Side-chain replacements in a minibinder against a Sphingomonas copper(I)-binding protein

Target, the copper(I)-binding protein: MGMPAKGSIGGAAAALALMLGACSAPPKLSVDNAWVRLSAVPNGPAAAYFTLHGGRTDATLISVSADVAVRSEMHESMTGARGMSGMHPLDRVVVPAEGDVAFAPGGRHVMLFNVNPGIRPGGHRVLLTLTFADGRRLQRNATVLGAGDEAAE

Starting minibinder, 93 residues: NRLLRVFYELFFFMFDGEDPEVAKQFYEFIEQFPEEAVEPLERAYREIVRAREALKRAPRRARRRIRRRIKRLIRKFHRVVVKFIEIMERRRR

Structure prediction before any mutation:
């Protein structure tokens, strides 16, 4: 009798895996860690960030909007890319099944244009609406950071 | 217009990005400007770099003040960028 090499782990490991599966819901497409960084300049755009968690199947994000902005665009920074510092527009972003996709500084972000100038850090939230190719929509309240505030931990 | 959009990307990156990549992106950005813009843009950028370094070393009670200074320095940088974009647009006419 050999120890199974393939993840058929002894009783404790197998029990832990089963207990985790029994204690957790199946993965669902979801979003968390959402925030919006306001511009340092008057009437400048804001940037929205968040983390997407894939569900059982691939999903394709096709737009993100915010209740306080007239227009939005998904972009990817050209960090590490050849060429000039610039935005690389994204028409779509695939969220792999059970995978995470980050919209984080230095990578993917959502530019928000014509943001309501009354939005303030600390007390306000921005409702983001994420729309997928198959018609699904996710909504998440984002915390608001001023241009010089530290990012959420 | 395109340069201003690149500036906004650089702005978010300058504040939250890694220092070596920020410098690389900044110098690539200013290559698109006329020669006379290089020194004013570089000077404005260097003020921000110094303030970010000061923030790293600052005690917690001083960090809010330094972050406000960084915000003002970014506004100054933005004004310089806009100035030279306007000069470039006039020269095309």
């Amino acid at each position: 009798m050999g120890m199974p090499a393939k993840g058929s782990i002894g009783g404790a490991a197998a029990a832990l895996a089963l207990m985790l599966g029994a204690c957790s819901a199946p993965p669902k497409l979801s979003v968390d860690n959402a925030w919006v960084r306001l511009s340092a300049v008057p009437n400048g755009p804001a940037a929205a960030y968040f983390t997407l968690h894939g569900g059982r199947t691939d999903a394709t994000l096709i737009s993100v909007s915010a209740d306080v902005a007239v227009r939005s665009e998904m972009h990817e920074s050209m960090t590490g890319a050849r060429g000039m510092s610039g935005m690389h527009p994204l028409d779509r972003v695939v969220v792999p099944a059970e995978g995470d996709v980050a919209f984080a500084p230095g990578g993917r972000h959502v530019m928000l244009f014509n943001v309501n100038p009354g939005i303030r850090p600390g007390g306000h939230r921005v409702l983001l609406t994420l729309t997928f190719a198959d018609g699904r929509r996710l909504q998440r309240n984002a915390t608001v950071l001023g241009a010089g505030d530290e990012a959420a931990e | 217009n395109r340069l201003l959009r690149v500036f906004y990307e650089l702005f978010f990156f300058m504040f939250d990005g890694e220092d070596p990549e920020v410098a690389k992106q900044f110098y690539e950005f200013i290559e698109q400007f006329p020669e006379e813009a290089v020194e004013p843009l570089e000077r404005a950028y260097r003020e921000i770099v110094r303030a970010r370094e000061a923030l790293k070393r600052a005690p917690r009670r001083a960090r809010r003040r330094i972050r406000r200074r960084i915000k003002r320095l970014i506004r100054k940088f933005h004004r310089v960028v806009v100035k030279f974009i306007e000069i470039m647009e006039r020269r095309r006419r």

The site comprises strands of the target and their adjoining loops. Binder helix 1 lies across the strands, placing F12 against target A46, A47 and M111, D16 beside target R37, and E9 beside target H109. Binder helix 4 meets two target loops, around A40 and G148. All structures and outcomes here are computed, with each verdict drawn from a predicted interface and none from an experiment. Each step modifies the working design, the highest-ranked sequence up to that point.

Step 1. The replacements are F to L at position 15, K to R at position 24 and H to F at position 78, and computed binding goes up. In helix 1, L15 still rests against target R37 and trades target G148 for A147. In helix 4, F78 keeps the contact with target V41, which may suit a less polar ring. R24, in helix 2, has no stable partner. The individual effects cannot be separated, and all three enter the working design.

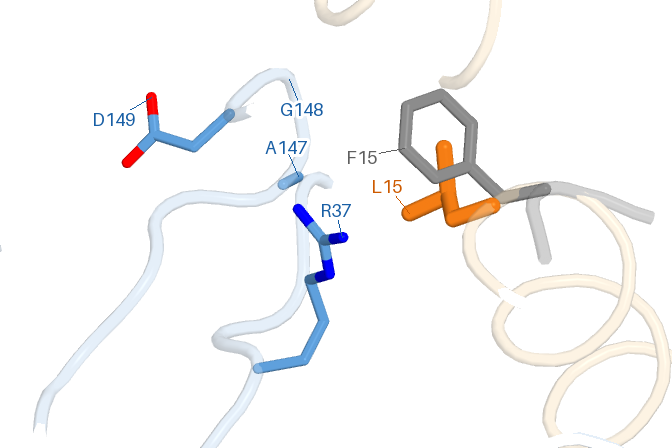
F to L at position 15 near target R37, A147 and G148, with the old side chain gray, the new one orange and target residues blue. In every panel, a dashed line is a polar contact in that particular model; the description keeps to bonds found in a majority of the models.

Step 2. With D to V at position 16, the modelled interface deteriorates sharply. D16 in helix 1 forms a salt bridge with target R37 and lies against target P105, whereas the valine variant cannot be placed reliably. Valine has no charge to offer the arginine, so loss of the ion pair is a likely cause. D16 is retained.

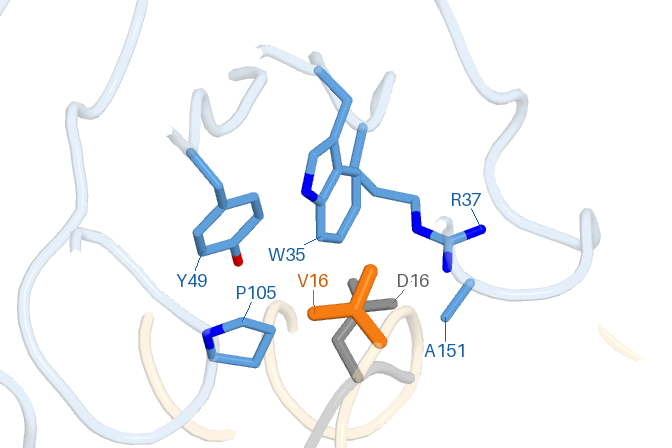
D to V at position 16, overlaid on the earlier pose, near target W35, R37 and P105.

Step 3. F to P at position 12 is strongly disfavored by the calculation. The phenylalanine ring sits among target R37, P45, A46, A47 and M111, a largely nonpolar patch, and no dependable complex is predicted without it. Proline covers less surface and may also distort helix 1, since it lacks a backbone amide hydrogen. The working design is unchanged.

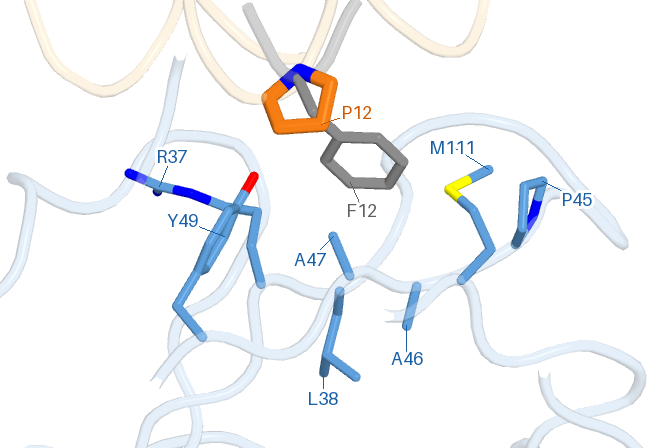
F to P at position 12, overlaid on the earlier pose, among target R37, A46, A47 and M111.

Step 4. Y to V at position 8 is paired with R to L at position 75, and computed binding goes down steeply. Y8 covers target G44 and P45, while R75 hydrogen-bonds to the backbone of target A40. The variant's placement is uncertain. Valine lacks the ring's reach and the leucine side chain cannot donate a hydrogen bond, so either loss could matter. Neither replacement is kept.

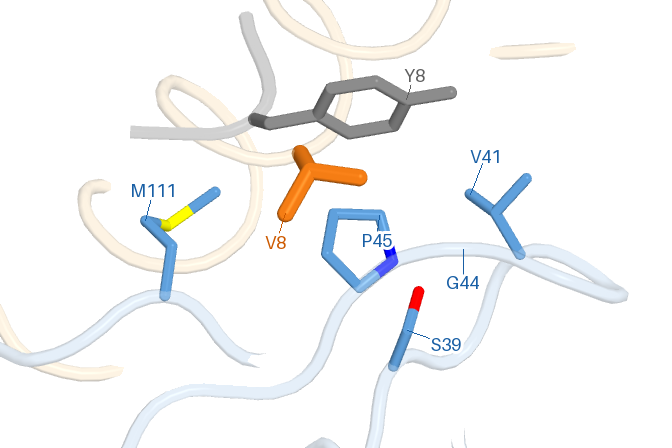
Y to V at position 8 beside target G44 and P45.

Step 5. F to V at position 13 with R to P at position 75 makes the modelled interface deteriorate severely. In the working design, F13 contacts target G106 and R75 bonds to the target A40 backbone; the variant has no trustworthy pose. Proline would remove that bond and could bend helix 4, although this pair alone cannot assign the cause. Both are discarded.

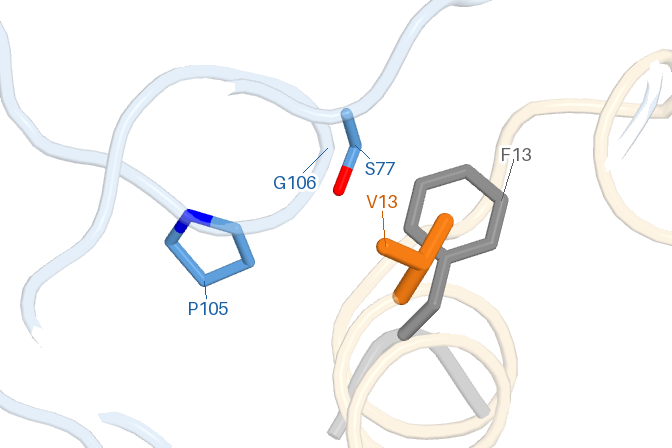
F to V at position 13 near target S77, P105 and G106.

Step 6. F to V at position 13, now with Q to P at position 25, leaves computed binding about level. V13 only grazes target S77 and G106, and position 25, previously without a steady partner, meets target T79. Binder E9 loses its bond to target H109, and binder F11 leaves target S39 and A40. The tolerance of valine here suggests that proline at 75 drives the loss in step 5. The working design stands.

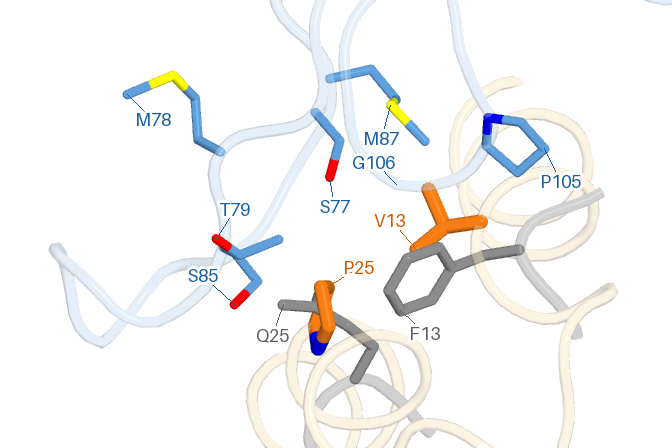
F to V at position 13 and Q to P at position 25, with target S77, T79 and G106.

Step 7. The calculation disfavors V to I at position 6 combined with F to L at position 12. V6 has no consistent target contact, while F12 occupies the patch around target A47 and M111. The variant's pose is unreliable, but position 12 is the likelier cause, as leucine preserves hydrophobicity without the broad, flat ring. Neither is adopted.

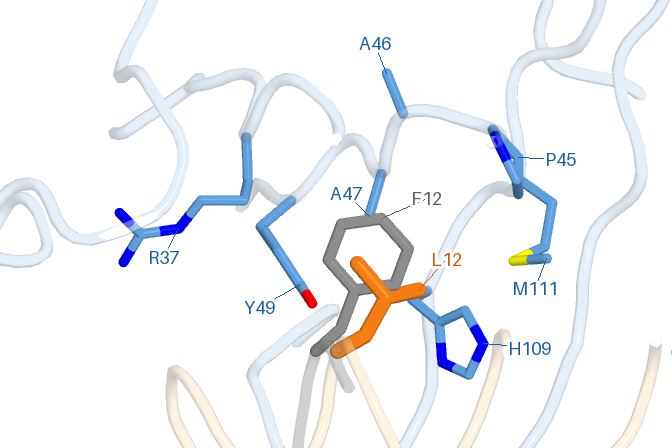
F to L at position 12 among target P45, A46, A47 and M111.

Step 8. After F to D at position 13 and Q to N at position 32, the modelled interface improves. Where phenylalanine simply leans on target G106, D13 accepts a hydrogen bond from its backbone, which glycine leaves relatively accessible. N32 in helix 2 gains a contact with target M84 that Q32 lacks. Either may contribute, and both are carried forward.

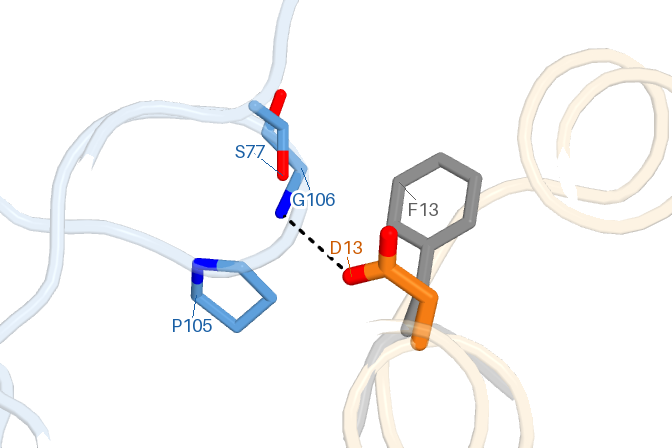
F to D at position 13 beside target S77, P105 and G106.

Step 9. E to S at position 9 and Q to N at position 25 send computed binding far down. E9 hydrogen-bonds to target H75 and H109 and lies against target M87 and M111, whereas Q25 merely brushes target S77. No reliable arrangement emerges for the variant. Serine is probably too short to reach the histidines. The pair is dropped.

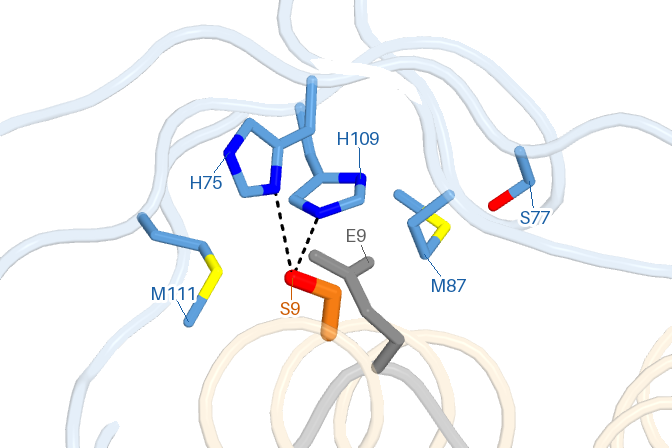
E to S at position 9 near target H75, M87, H109 and M111.

Step 10. N to Q at position 32 together with F to Y at position 78 is favored by the calculation. The restored Q32 gives up target M84, suggesting that this contact is dispensable. Y78 stays against target V41, with no hydrogen bond evident for its hydroxyl. Binder R67 gains a salt bridge with target E150, but contacts at the replaced positions do not explain the gain. Both join the working design.

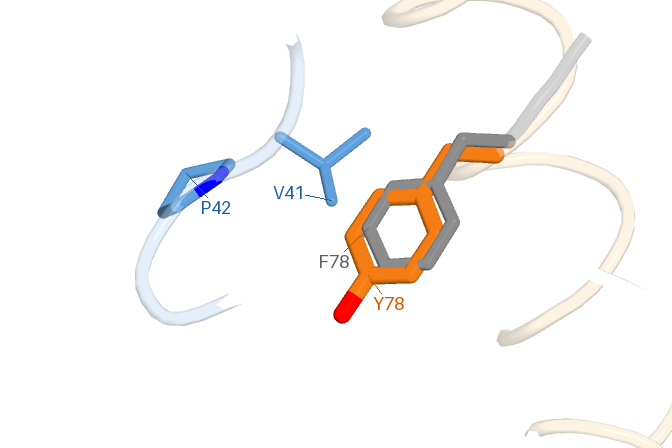
F to Y at position 78 beside target V41 and P42.

Step 11. With V to W at position 6 and D to H at position 16, computed binding goes down markedly. V6 makes only glancing contact with target M84, while D16 pairs with target R37. The variant is not placed with confidence. A mostly neutral histidine would substitute poorly in that salt bridge, though tryptophan's bulk may also interfere. Neither is retained.

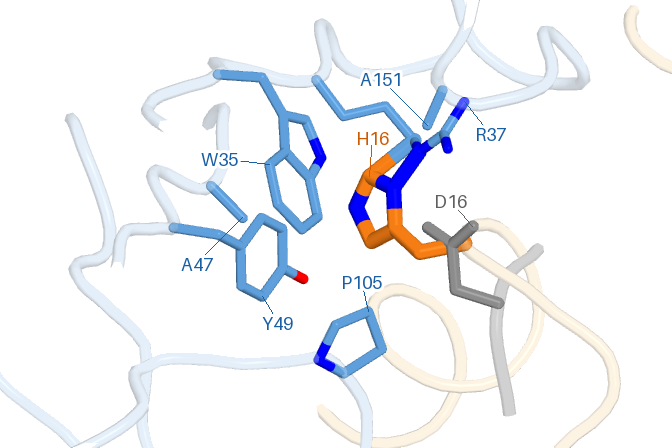
D to H at position 16 near target W35, R37 and P105.

Step 12. Y to L at position 8 with D to W at position 16 is heavily disfavored by the calculation. L8 scarcely reaches target P45 and loses G44. W16 lies against target R37, A147 and G148, but the salt bridge is gone. The binder shifts, and its E9 loses the bonds to target H75 and H109. The new packing apparently cannot compensate, and the working design stays.

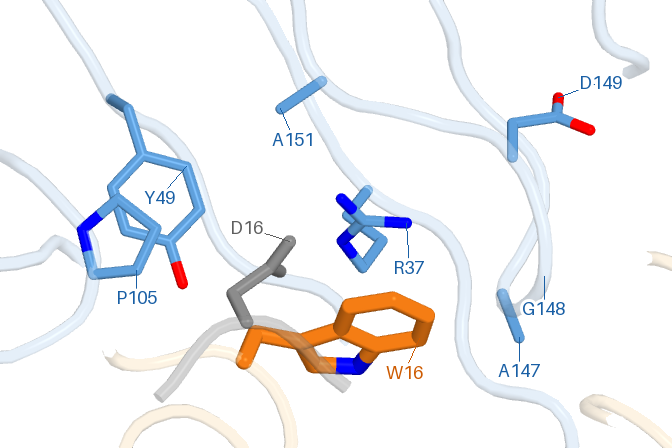
D to W at position 16 with target R37, A147 and G148.

Step 13. R to T at position 63 and R to T at position 67 make the modelled interface deteriorate greatly. Both helix 4 arginines form salt bridges with target E150. T63 has no lasting contact, and T67 keeps only target G148. Although R67 sits near the like-charged target R37, losing the attraction to E150 seems to outweigh any relief. Both arginines remain.

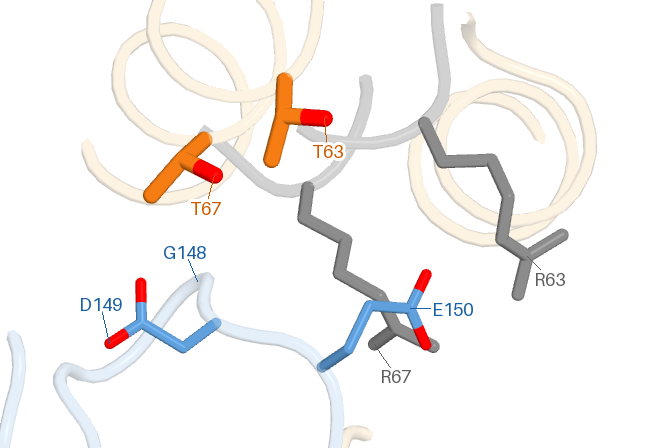
R to T at positions 63 and 67 beside target G148, D149 and E150.

Step 14. D to F at position 16, made alone, takes computed binding far down. F16 keeps the contact with target P105 but cannot form the salt bridge with target R37, and binder R63 loses its packing against target E150. Together with step 2, this points to a need for charge that nonpolar bulk cannot meet. D16 stays.

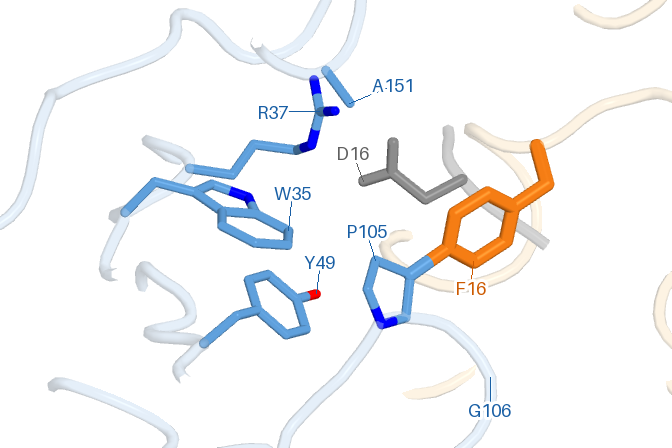
D to F at position 16 near target W35, R37 and P105.

Step 15. F to Q at position 11 sends computed binding up substantially. F11 rests on target S39 and A40; Q11 still touches S39 and adds hydrogen bonds to it and to the A40 backbone. The amide probably satisfies polar groups that the ring only covers. Binder F12 also gains contact with target S39, and binder E9 gains packing against target H109. Q11 enters the working design.

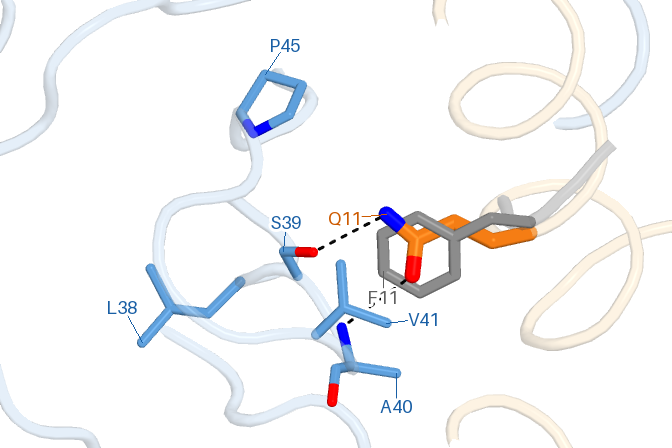
F to Q at position 11 beside target S39, A40 and V41.

Step 16. R to E at position 2, R to E at position 24 and E to Q at position 31 leave computed binding essentially unchanged. R2 loses a faint contact with target M84, R24 its hydrogen bond to target T79, and E31 its salt bridge with target R82. None of the new residues finds a steady partner, so these loop contacts appear to add little. The replacements are not kept.

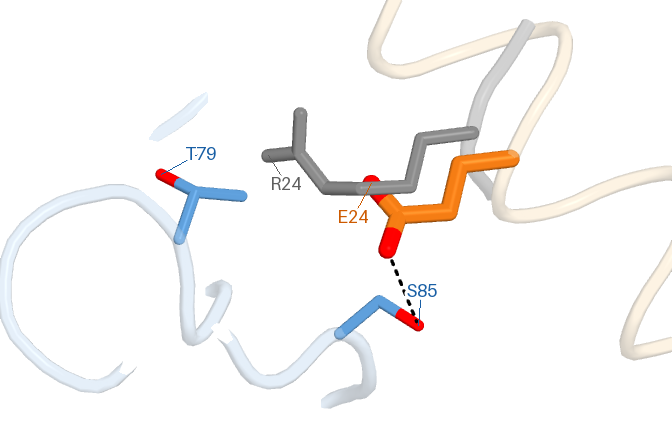
R to E at position 24 near target T79 and S85.

Step 17. The calculation strongly disfavors F to K at position 12 with Q to W at position 25. F12 spans the patch from target R37 to M111, whereas Q25 only skims target S77. The variant has no credible placement. Lysine would bring positive charge onto a nonpolar surface beside an arginine, a plausible cause, although tryptophan's effect is not isolated. Both are set aside.

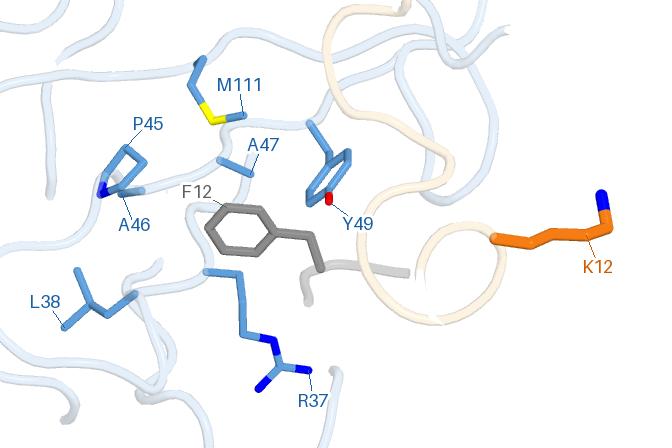
F to K at position 12, overlaid on the earlier pose, among target R37, A46, A47 and M111.

Step 18. With R to M at position 2 and E to Q at position 28, the modelled interface ranks about the same. M2 loses the marginal contact with target M84, while position 28 exchanges light contact with target T79 and G80 for light contact with M84. Both positions appear peripheral, and the working design is unchanged.

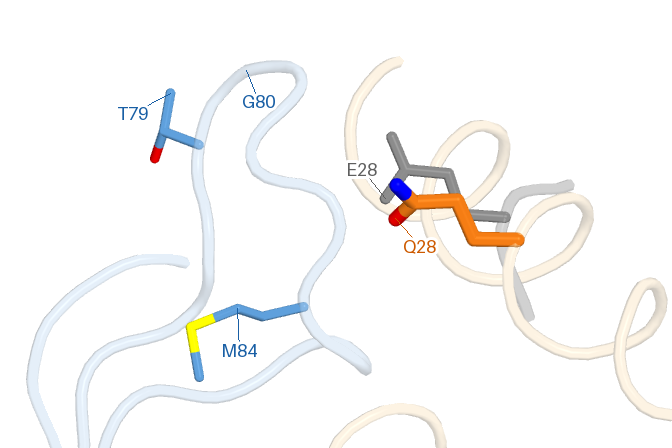
E to Q at position 28 near target T79, G80 and M84.

The best design overall is that of step 15, with a confidently predicted interface and computed binding far above the start. It carries F to Q at position 11, F to D at position 13, F to L at position 15, K to R at position 24 and H to Y at position 78.

Final sequence: NRLLRVFYELQFDMLDGEDPEVARQFYEFIEQFPEEAVEPLERAYREIVRAREALKRAPRRARRRIRRRIKRLIRKFYRVVVKFIEIMERRRR

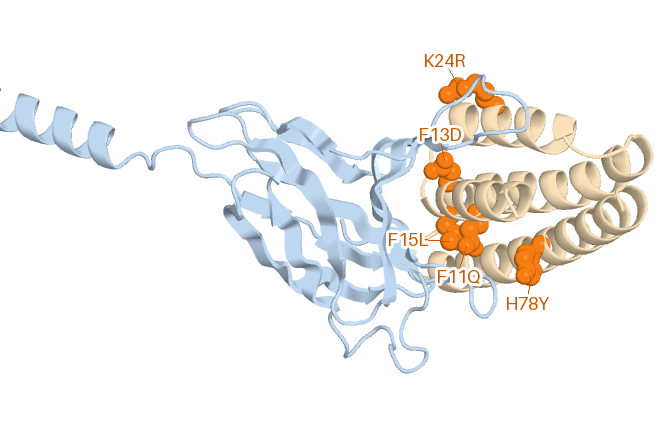
The final complex, with the target pale blue, the binder pale orange and side chains that differ from the start as orange spheres.

The predictions favor a binder whose helix 1 surrounds an aromatic anchor with matched polar groups. Single replacements support phenylalanine at 12 on the target's A46, A47 and M111 patch, aspartate at 16 against target R37, and glutamine at 11 bonding to target S39 and A40. Combined replacements suggest, less firmly, tyrosine at 8 over target G44 and P45, glutamate at 9 reaching target H75 and H109, aspartate at 13 by the target G106 backbone, and leucine at 15 near target R37.

On helix 4, the calculation favors keeping the arginine pair at 63 and 67 near target E150, and probably arginine at 75 for the target A40 backbone and tyrosine at 78 against target V41. Contacts from helix 2 to the target's T79 to M84 loop appear largely optional. The changes to avoid, by these predictions, are removing the charge at 16 or the ring at 12 and, with less certainty, shortening the side chains at 8 and 9 or placing proline at 75.